# Mutating an antibody Fv against a bacterial ASCH domain-containing protein

Target sequence: MTEPKRIEAQIPDTATFFLAFPAPQKDLIDIAENPTEMVIVDGKNETKVIRGDFFRYPLGTMSNLICEITYGHDAAWTSRHLKQKYPYLEEDSMIAFFLFKKVKTTDNKD

Starting Fv, numbered sequentially along each chain: VH: QVQLVQSGAEMKKPGASVKVSCKASGYTSLFYLAHWVRQAPGQGLEWMGWILMLPDYTNYAQKFQDWVTMTRDTSINTAYMELRLRSDDTAVYYCAREDLNTIYFSFLDWGQGTLVTVSS VL: DIQMTQSPSFLSASVGDRVTITCRASQGIEDYLAWYQQKPGKAPKLLIYAANRLERGVPSRFGGSGSGTEFTLTISSLQPEDFATYYCQQDFSTKRTFGPGTKVEIK

Co-folded model of the target and the binder:
Amino acid sequence: MTEPKRIEAQIPDTATFFLAFPAPQKDLIDIAENPTEMVIVDGKNETKVIRGDFFRYPLGTMSNLICEITYGHDAAWTSRHLKQKYPYLEEDSMIAFFLFKKVKTTDNKD
Amino acid sequence: QVQLVQSGAEMKKPGASVKVSCKASGYTSLFYLAHWVRQAPGQGLEWMGWILMLPDYTNYAQKFQDWVTMTRDTSINTAYMELRLRSDDTAVYYCAREDLNTIYFSFLDWGQGTLVTVSS
Amino acid sequence: DIQMTQSPSFLSASVGDRVTITCRASQGIEDYLAWYQQKPGKAPKLLIYAANRLERGVPSRFGGSGSGTEFTLTISSLQPEDFATYYCQQDFSTKRTFGPGTKVEIK
Repeated sequence: MTEPKRIEAQIPDTATFFLAFPAPQKDLIDIAENPTEMVIVDGKNETKVIRGDFFRYPLGTMSNLICEITYGHDAAWTSRHLKQKYPYLEEDSMIAFFLFKKVKTTDNKD
Repeated sequence: QVQLVQSGAEMKKPGASVKVSCKASGYTSLFYLAHWVRQAPGQGLEWMGWILMLPDYTNYAQKFQDWVTMTRDTSINTAYMELRLRSDDTAVYYCAREDLNTIYFSFLDWGQGTLVTVSS
Repeated sequence: DIQMTQSPSFLSASVGDRVTITCRASQGIEDYLAWYQQKPGKAPKLLIYAANRLERGVPSRFGGSGSGTEFTLTISSLQPEDFATYYCQQDFSTKRTFGPGTKVEIK
């Protein structure tokens, strides 16, 4: 059996969310080419997810909507946030937004 | 299948401008970069720049920064490259597509090329 | 700008030969390297992306390898239809650069 790909990221409480990565980042290809079932590690918590589609935007022209879904903030805020985390980014740097869905629980024991 | 269809060959004099079109057809979105690449006779491929179809945003190779203007018309899914010609600008001009909803940064779709001949 | 070089500039080989073309980048580009084939009078055609991934419909005799600054394209058994010029291209930067090309002639 193949071990699911694991990535570290903070995730929101919503069942469906985006995570954003600068391109070209080595992990971007690895995320996109592995099986869609993945594990996201957020501190001590592990969450099983299904990776969906992704979209790329220049940093300078990111969609306000995708940024609001991803961070709860507009593109201007998101641009400042990403530049703080990745100081080498420029306005024509590509940012990839990956869609994820949490694996839902069909039945639970108390 | 995606097809990129370019405008026809042009014969121009130095100092004139040429505007080459590249229409995407088939089942395509507007979420792509249109790249322009030229090839002088017997020479290699030379990247000129790209334009983002949505929204209008351009990135030119430094060599072409003052010569080239890239535009687009999203209503007909068409990219344009306009160049103020010099005598050494004879080349085939290609458009190429990079999809933004894939991890493939490479140019899968290419236009057929447009020969621009500059004669004195 | 990221400069790309290729070697050899030109080669001649017989049908069935194993052919290797080398591409070098002036800085690390990880695996963001594509290979294109161009036949006379035609637009380039993507063969390999991400250094070693075969594009759909490309014959399995084509293979790519390398990472960082040095990359190779291999044709394991040259066929008559492989007469073409081969270009590498870095796509690490949004400002792309092509290698100068390698012309392959079939004897």

All structures and binding outcomes below were predicted from modelled complexes, and none was measured.

## Step 1: light T94S

Light T94S left predicted affinity about the same, and the starting design remained the incumbent. In CDR-L3, threonine had only grazed target D92 and M94. Serine hydrogen-bonded to the target D92 backbone, and light Y49 gained a bond to target E33, but these additions brought no net benefit.

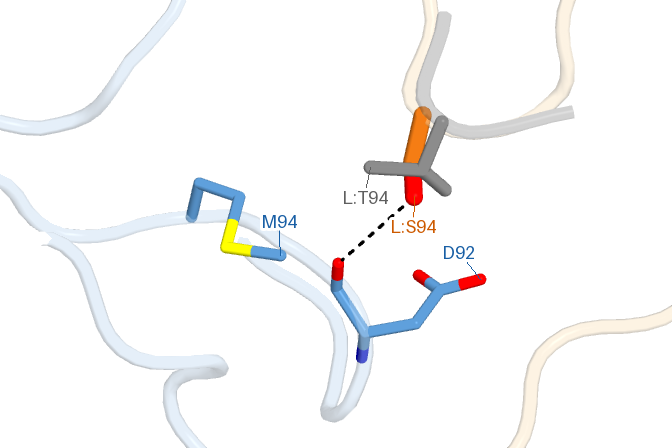
Light T94S beside target D92 and M94, with the old side chain gray, the new one orange and target residues blue. Each close-up shows one of several predicted models, with close polar atoms joined by dashes; a bond that most other predictions lack is treated as absent in the text.

## Step 2: heavy L33D/W50I and light Y32W

Predicted affinity fell sharply with heavy L33D/W50I and light Y32W, and the set was dropped. Heavy L33 had packed against target M94, heavy W50 had brushed target P58 and D92, and light Y32 had contacted target P24, Q25 and I29. The variant could not be placed reliably, so its contacts were unknown. A charge beside methionine may have been costly, but no mutation was isolated.

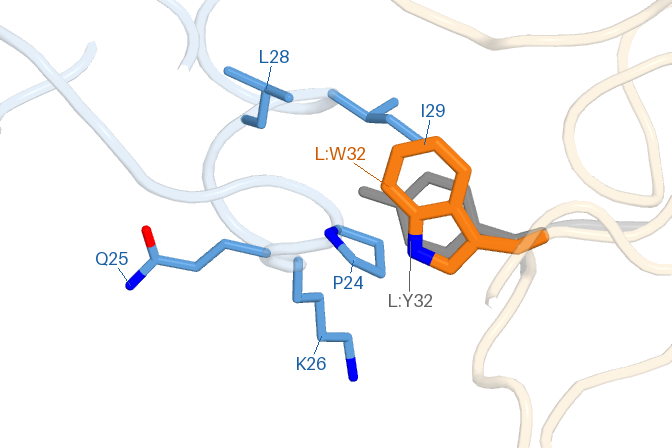
Light Y32W laid onto the incumbent's pose, near target P24, Q25 and I29.

## Step 3: heavy Y104T and light Y32F/K95I

Heavy Y104T with light Y32F/K95I came out far behind in the prediction and was discarded. Heavy Y104 and light K95 had made only marginal contact, while light Y32 had hydrogen-bonded to the target Q25 backbone. Phenylalanine lacks the hydroxyl that probably made this bond, although without a dependable pose that explanation remained a guess.

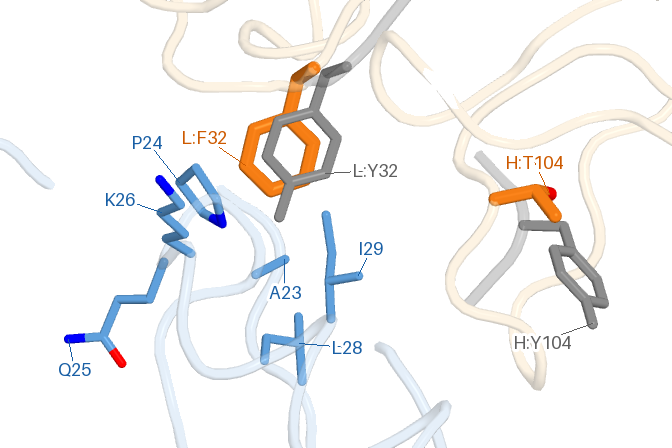
Light Y32F and heavy Y104T, shown with target P24, Q25, L28 and I29.

## Step 4: heavy L100F/N101D and light Y32N

Heavy L100F/N101D with light Y32N was expected to reduce affinity greatly, so the starting design stayed. In CDR-H3, heavy L100 had packed against target R56 and paired with its backbone, while heavy N101 had skimmed target F54. Again, no trustworthy pose emerged. Steps 2 to 4 all replaced light Y32, but the accompanying mutations prevented blaming that position alone.

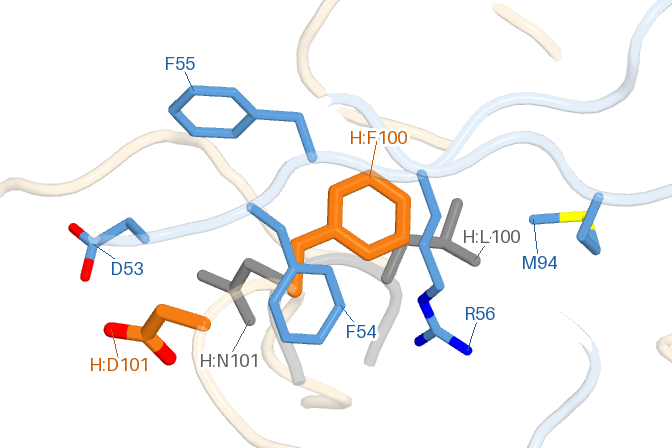
Heavy L100F/N101D near target F54, F55 and R56.

## Step 5: heavy I103P

Heavy I103P was predicted to boost binding greatly and gave a new incumbent. Isoleucine in CDR-H3 had rested on target A32 and F54. Proline kept the contact with target F54, on a strand, and reached target L28 and I29, on a helix. Its compact ring may have fitted between these elements while restraining the loop.

Heavy F105 also gained packing and a backbone hydrogen bond with target Q25, and heavy E98 packed against target R56. Some CDR-H2 packing against target P58 and T61 was lost.

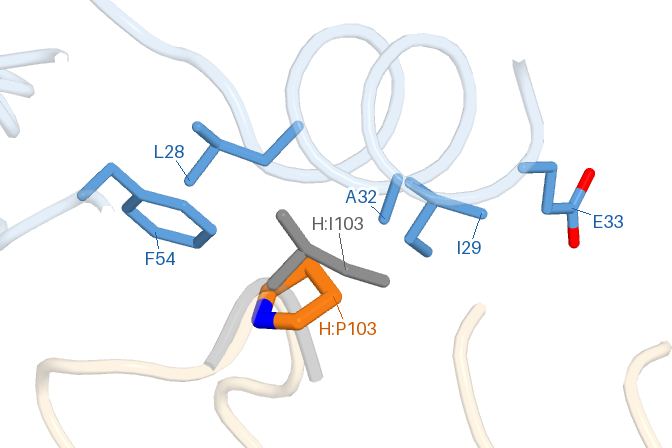
Heavy I103P among target L28, I29, A32 and F54.

## Step 6: heavy P103T

The modelled interface deteriorated severely with heavy P103T, so proline was retained. Threonine held on to target F54 but lost target L28 and I29. Heavy Y104 and light Y49 also came away from target I29. A polar side chain without proline's ring probably suited both the hydrophobic patch and the loop's shape less well.

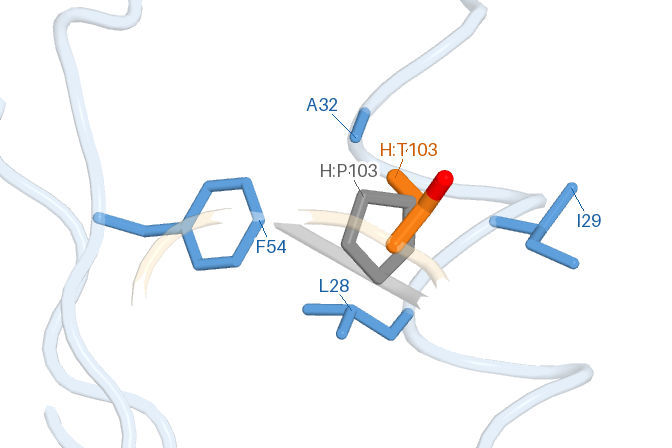
Heavy P103T facing target L28, I29, A32 and F54.

## Step 7: heavy L52N/P55D and light Y32D

Predicted affinity rose with heavy L52N/P55D and light Y32D, and this variant became the incumbent. In CDR-H2, heavy N52 gave up leucine's packing against target Y57, while heavy D55 settled against target T61. Light D32 exchanged tyrosine's packing and backbone bond at target Q25 for a hydrogen bond to its side chain, whose amide is a natural donor to a carboxylate.

Elsewhere, heavy F31 met target Y57, heavy N59 bonded to target D92, and heavy N101 bonded to the target F54 backbone. The credit belonged to the set as a whole.

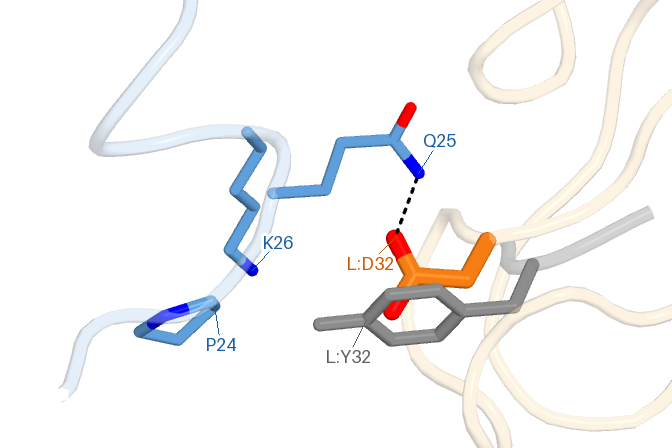
Light Y32D next to target P24, Q25 and K26.

## Step 8: heavy N101R/P103I/S106A

Heavy N101R/P103I/S106A came out about level in the prediction and was not adopted. Heavy R101 traded the bond to the target F54 backbone for packing against target F55. Heavy I103 kept proline's partners except target A32, and heavy A106 lost a faint contact with target Q25. New contacts from heavy W50 and N52 to target T61 may have offset the losses.

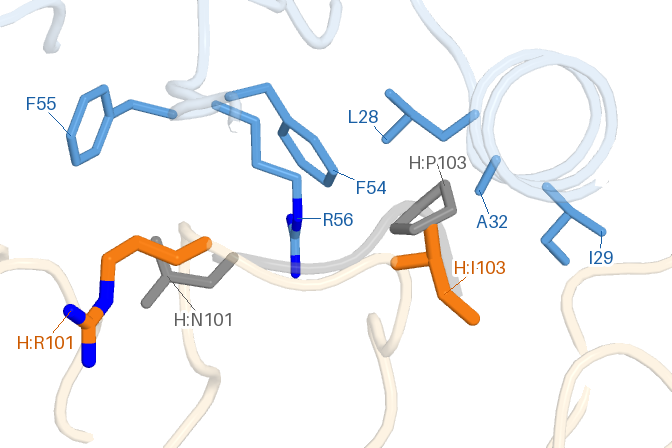
Heavy N101R/P103I with target L28, I29, A32, F54 and F55.

## Step 9: heavy L100R/F105L and light T94P

Heavy L100R/F105L with light T94P was predicted to diminish binding, and the incumbent stood. Heavy R100 preserved the backbone pairing with target R56 and added a bond to that backbone, but lost leucine's packing against target R56 and M94. The smaller heavy L105 no longer reached target L28. Light P94, lacking a hydroxyl, lost the bond to target D92 along with packing against target M94. Thinner packing overall was a plausible cause.

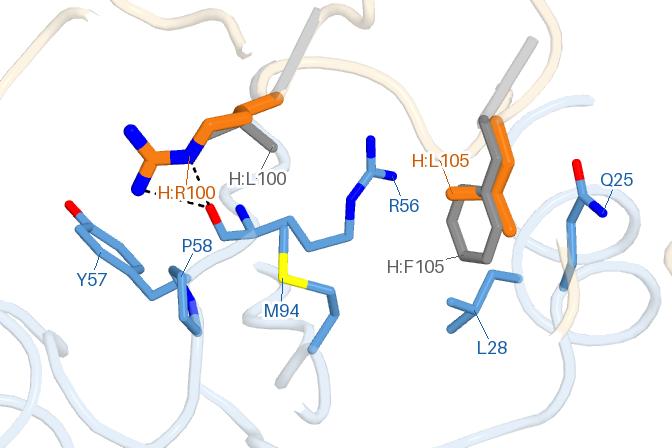
Heavy L100R/F105L around target Q25, L28, R56 and M94.

## Step 10: heavy F31L/P103I and light D32Y

With heavy F31L/P103I and light D32Y, predicted affinity fell steeply, and none was kept. Heavy L31 touched target F55 but no longer target Y57. Heavy I103 gained a backbone bond to target Q25 while losing target A32 and F54. Light Y32 packed against target P24 and Q25, bonding to the latter's backbone instead of its side chain. Undoing mutations from two earlier gains probably contributed, in unknown shares.

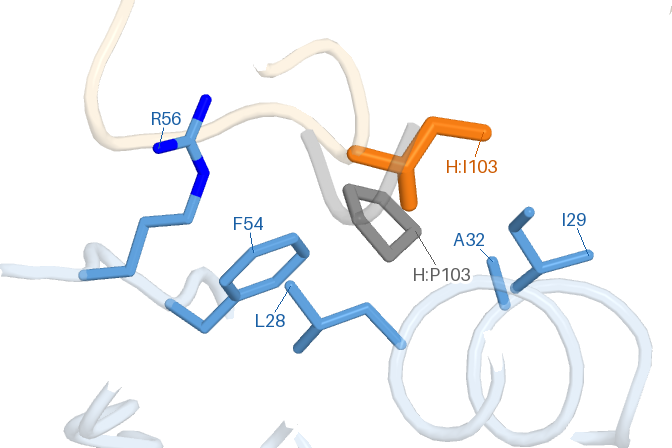
Heavy P103I beside target L28, I29, A32 and F54.

## Step 11: heavy P103I

On its own, heavy P103I was expected to reduce affinity, so proline stayed. Isoleucine covered target L28, I29 and F54 but missed target A32, and heavy F31, D55 and N59 lost contacts in other loops. Together with steps 5 and 6, this suggested that proline's shape mattered beyond its hydrophobicity. It also implied that the other mutations in step 8 had compensated for isoleucine.

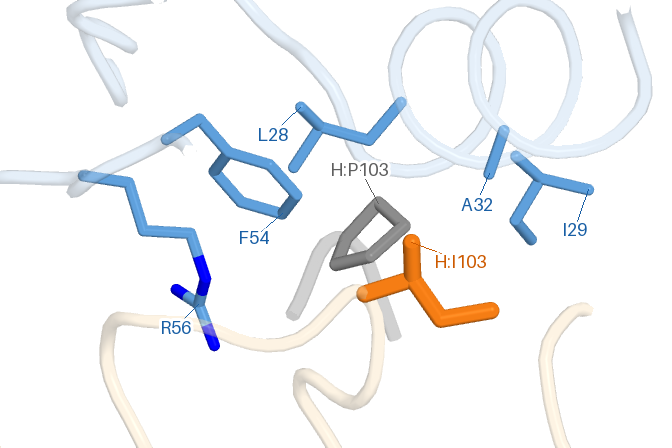
Heavy P103I with target L28, I29, A32, F54 and R56.

## Step 12: heavy D55E/Y104G/F105G

Heavy D55E/Y104G/F105G made the modelled interface deteriorate drastically and was rejected. Heavy G104 retained a backbone bond to target R56 but lost tyrosine's packing against target I29 and its bond to target E33. Heavy G105 scarcely met the target, where phenylalanine had covered Q25, L28 and R56. Heavy E55 shifted from target T61 to target S63 and L65. Adjacent glycines probably emptied the core of the interface and loosened CDR-H3, although they were not tested separately.

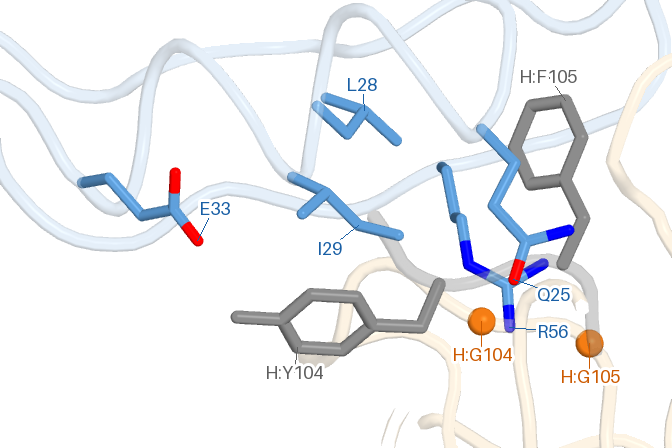
Heavy Y104G/F105G opposite target Q25, L28, I29, E33 and R56.

## Step 13: heavy E98Q

Heavy E98Q came out far behind in the prediction, and glutamate was kept. It had packed against target R56 and formed a salt bridge with it, whereas glutamine hardly made contact. The two side chains are nearly the same size and no other contacts changed, which pointed to the negative charge as the important feature.

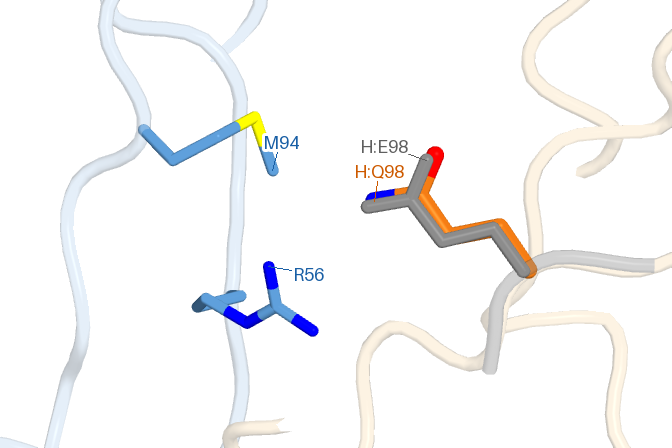
Heavy E98Q near target R56 and M94.

## Step 14: heavy D55L/N59S/F105N

Predicted affinity held roughly steady with heavy D55L/N59S/F105N, leaving the incumbent in place. Heavy L55 only brushed target T61, and the shorter heavy S59 lost the bond to target D92. Heavy N105 gave up packing against target L28 and R56, but kept its hold on target Q25 and hydrogen-bonded to the arginine. A polar contact may therefore have substituted for the aromatic ring, an option unavailable to the leucine or glycine tried earlier.

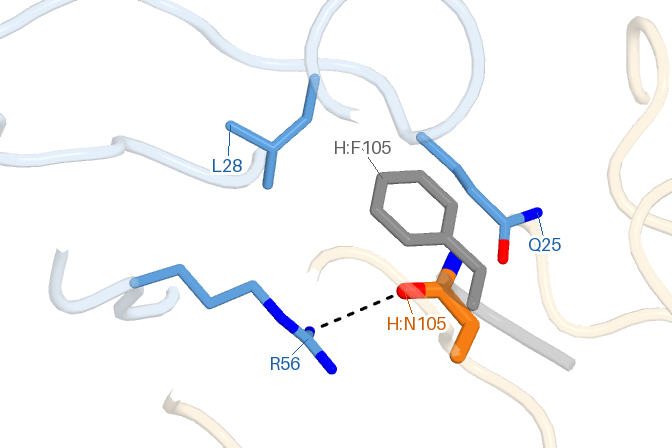
Heavy F105N among target Q25, L28 and R56.

## Step 15: light D32M

Light D32M was predicted to diminish binding and was not carried forward. Methionine lay against target Q25 without aspartate's hydrogen bond. Extra packing, of heavy F105 against target M94 and light D31 against target K26, did not make up the difference. This position seemed to benefit more from bonding to the glutamine side chain than from covering it.

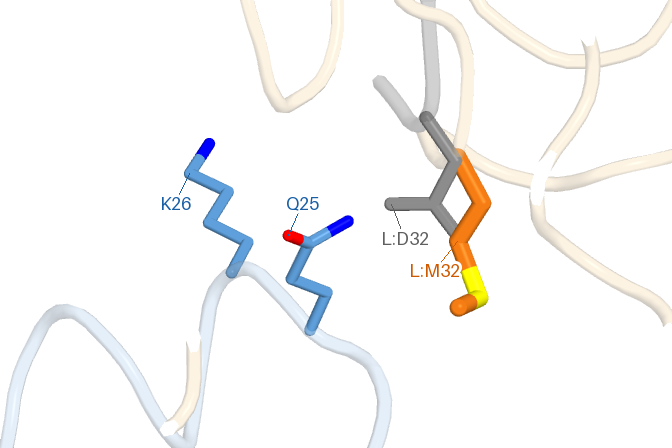
Light D32M beside target Q25 and K26.

## Step 16: heavy N101L/T102M/S106L

Heavy N101L/T102M/S106L was expected to reduce affinity substantially, so the incumbent remained. Heavy L101 swapped the bond to the target F54 backbone for packing against target F55. Heavy M102 kept its backbone bond to target R56, and heavy L106 still only grazed target Q25. Nearby, heavy P103 lost target I29 and heavy Y104 lost its bond to target E33, suggesting that the added bulk had displaced the loop.

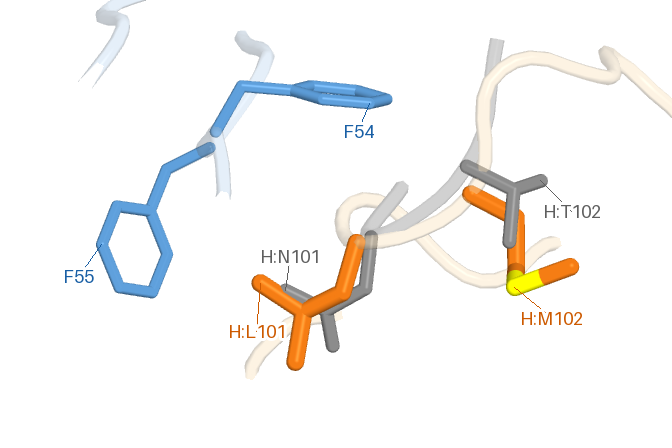
Heavy N101L/T102M near target F54 and F55.

## Step 17: heavy L54E/N101A/T102S

The modelled interface improved with heavy L54E/N101A/T102S, which became the incumbent. Heavy E54 lightly touched target Y57 and S63, where leucine had made no stable contact. Heavy A101 lost the bond to the target F54 backbone, and heavy S102 preserved the backbone bond to target R56.

Heavy W50 and N52 gained contacts with target T61, while heavy F31, D55 and N59 gave up some of theirs. The mutated residues' own contacts did not explain the gain, though smaller CDR-H3 side chains may have let the loops settle differently.

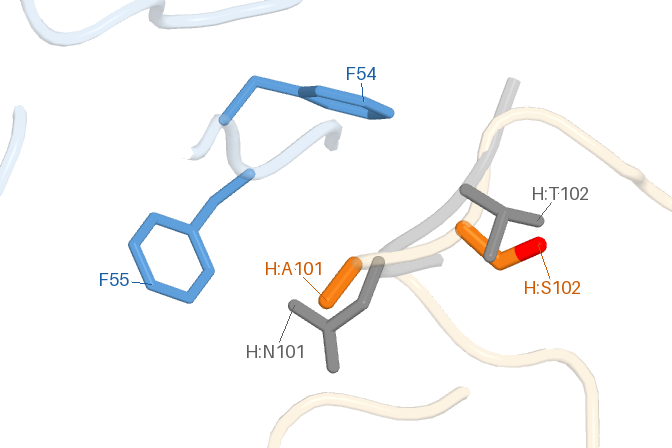
Heavy N101A/T102S near target F54 and F55.

## The final design and what the target wants

The best design carried heavy L52N/L54E/P55D/N101A/T102S/I103P and light Y32D, from steps 5, 7 and 17. It came out far ahead of the start in the prediction, with a confidently modelled interface.

Final sequence: VH: QVQLVQSGAEMKKPGASVKVSCKASGYTSLFYLAHWVRQAPGQGLEWMGWINMEDDYTNYAQKFQDWVTMTRDTSINTAYMELRLRSDDTAVYYCAREDLASPYFSFLDWGQGTLVTVSS VL: DIQMTQSPSFLSASVGDRVTITCRASQGIEDDLAWYQQKPGKAPKLLIYAANRLERGVPSRFGGSGSGTEFTLTISSLQPEDFATYYCQQDFSTKRTFGPGTKVEIK

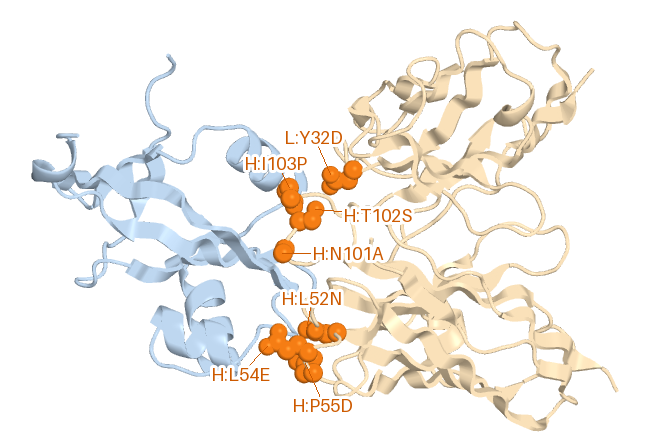
The final complex, with the target pale blue, the binder pale orange and side chains that differ from the start as orange spheres.

The predictions favored an interface centered on CDR-H3. The clearest preferences were a negative charge at heavy 98, opposite target R56, and proline at heavy 103, against target L28, I29, A32 and F54. The backbones of heavy D99, L100, S102 and Y104 also held target R56. Aromatic rings at heavy 104 and 105 covered the target helix, although asparagine at heavy 105 was tolerated in one combination.

Around this core, the predictions favored a short hydrogen-bond acceptor, aspartate, at light 32 for target Q25. Polar residues at heavy 52 and 55, beside target T61, and small ones at heavy 101 and 102 were supported only as parts of sets.

The changes to avoid were neutralizing heavy E98, replacing heavy P103 and making light 32 hydrophobic. Combined mutations also argued against glycines at heavy 104 and 105, and against loading heavy 101, 102 and 106 together with bulky hydrophobic side chains.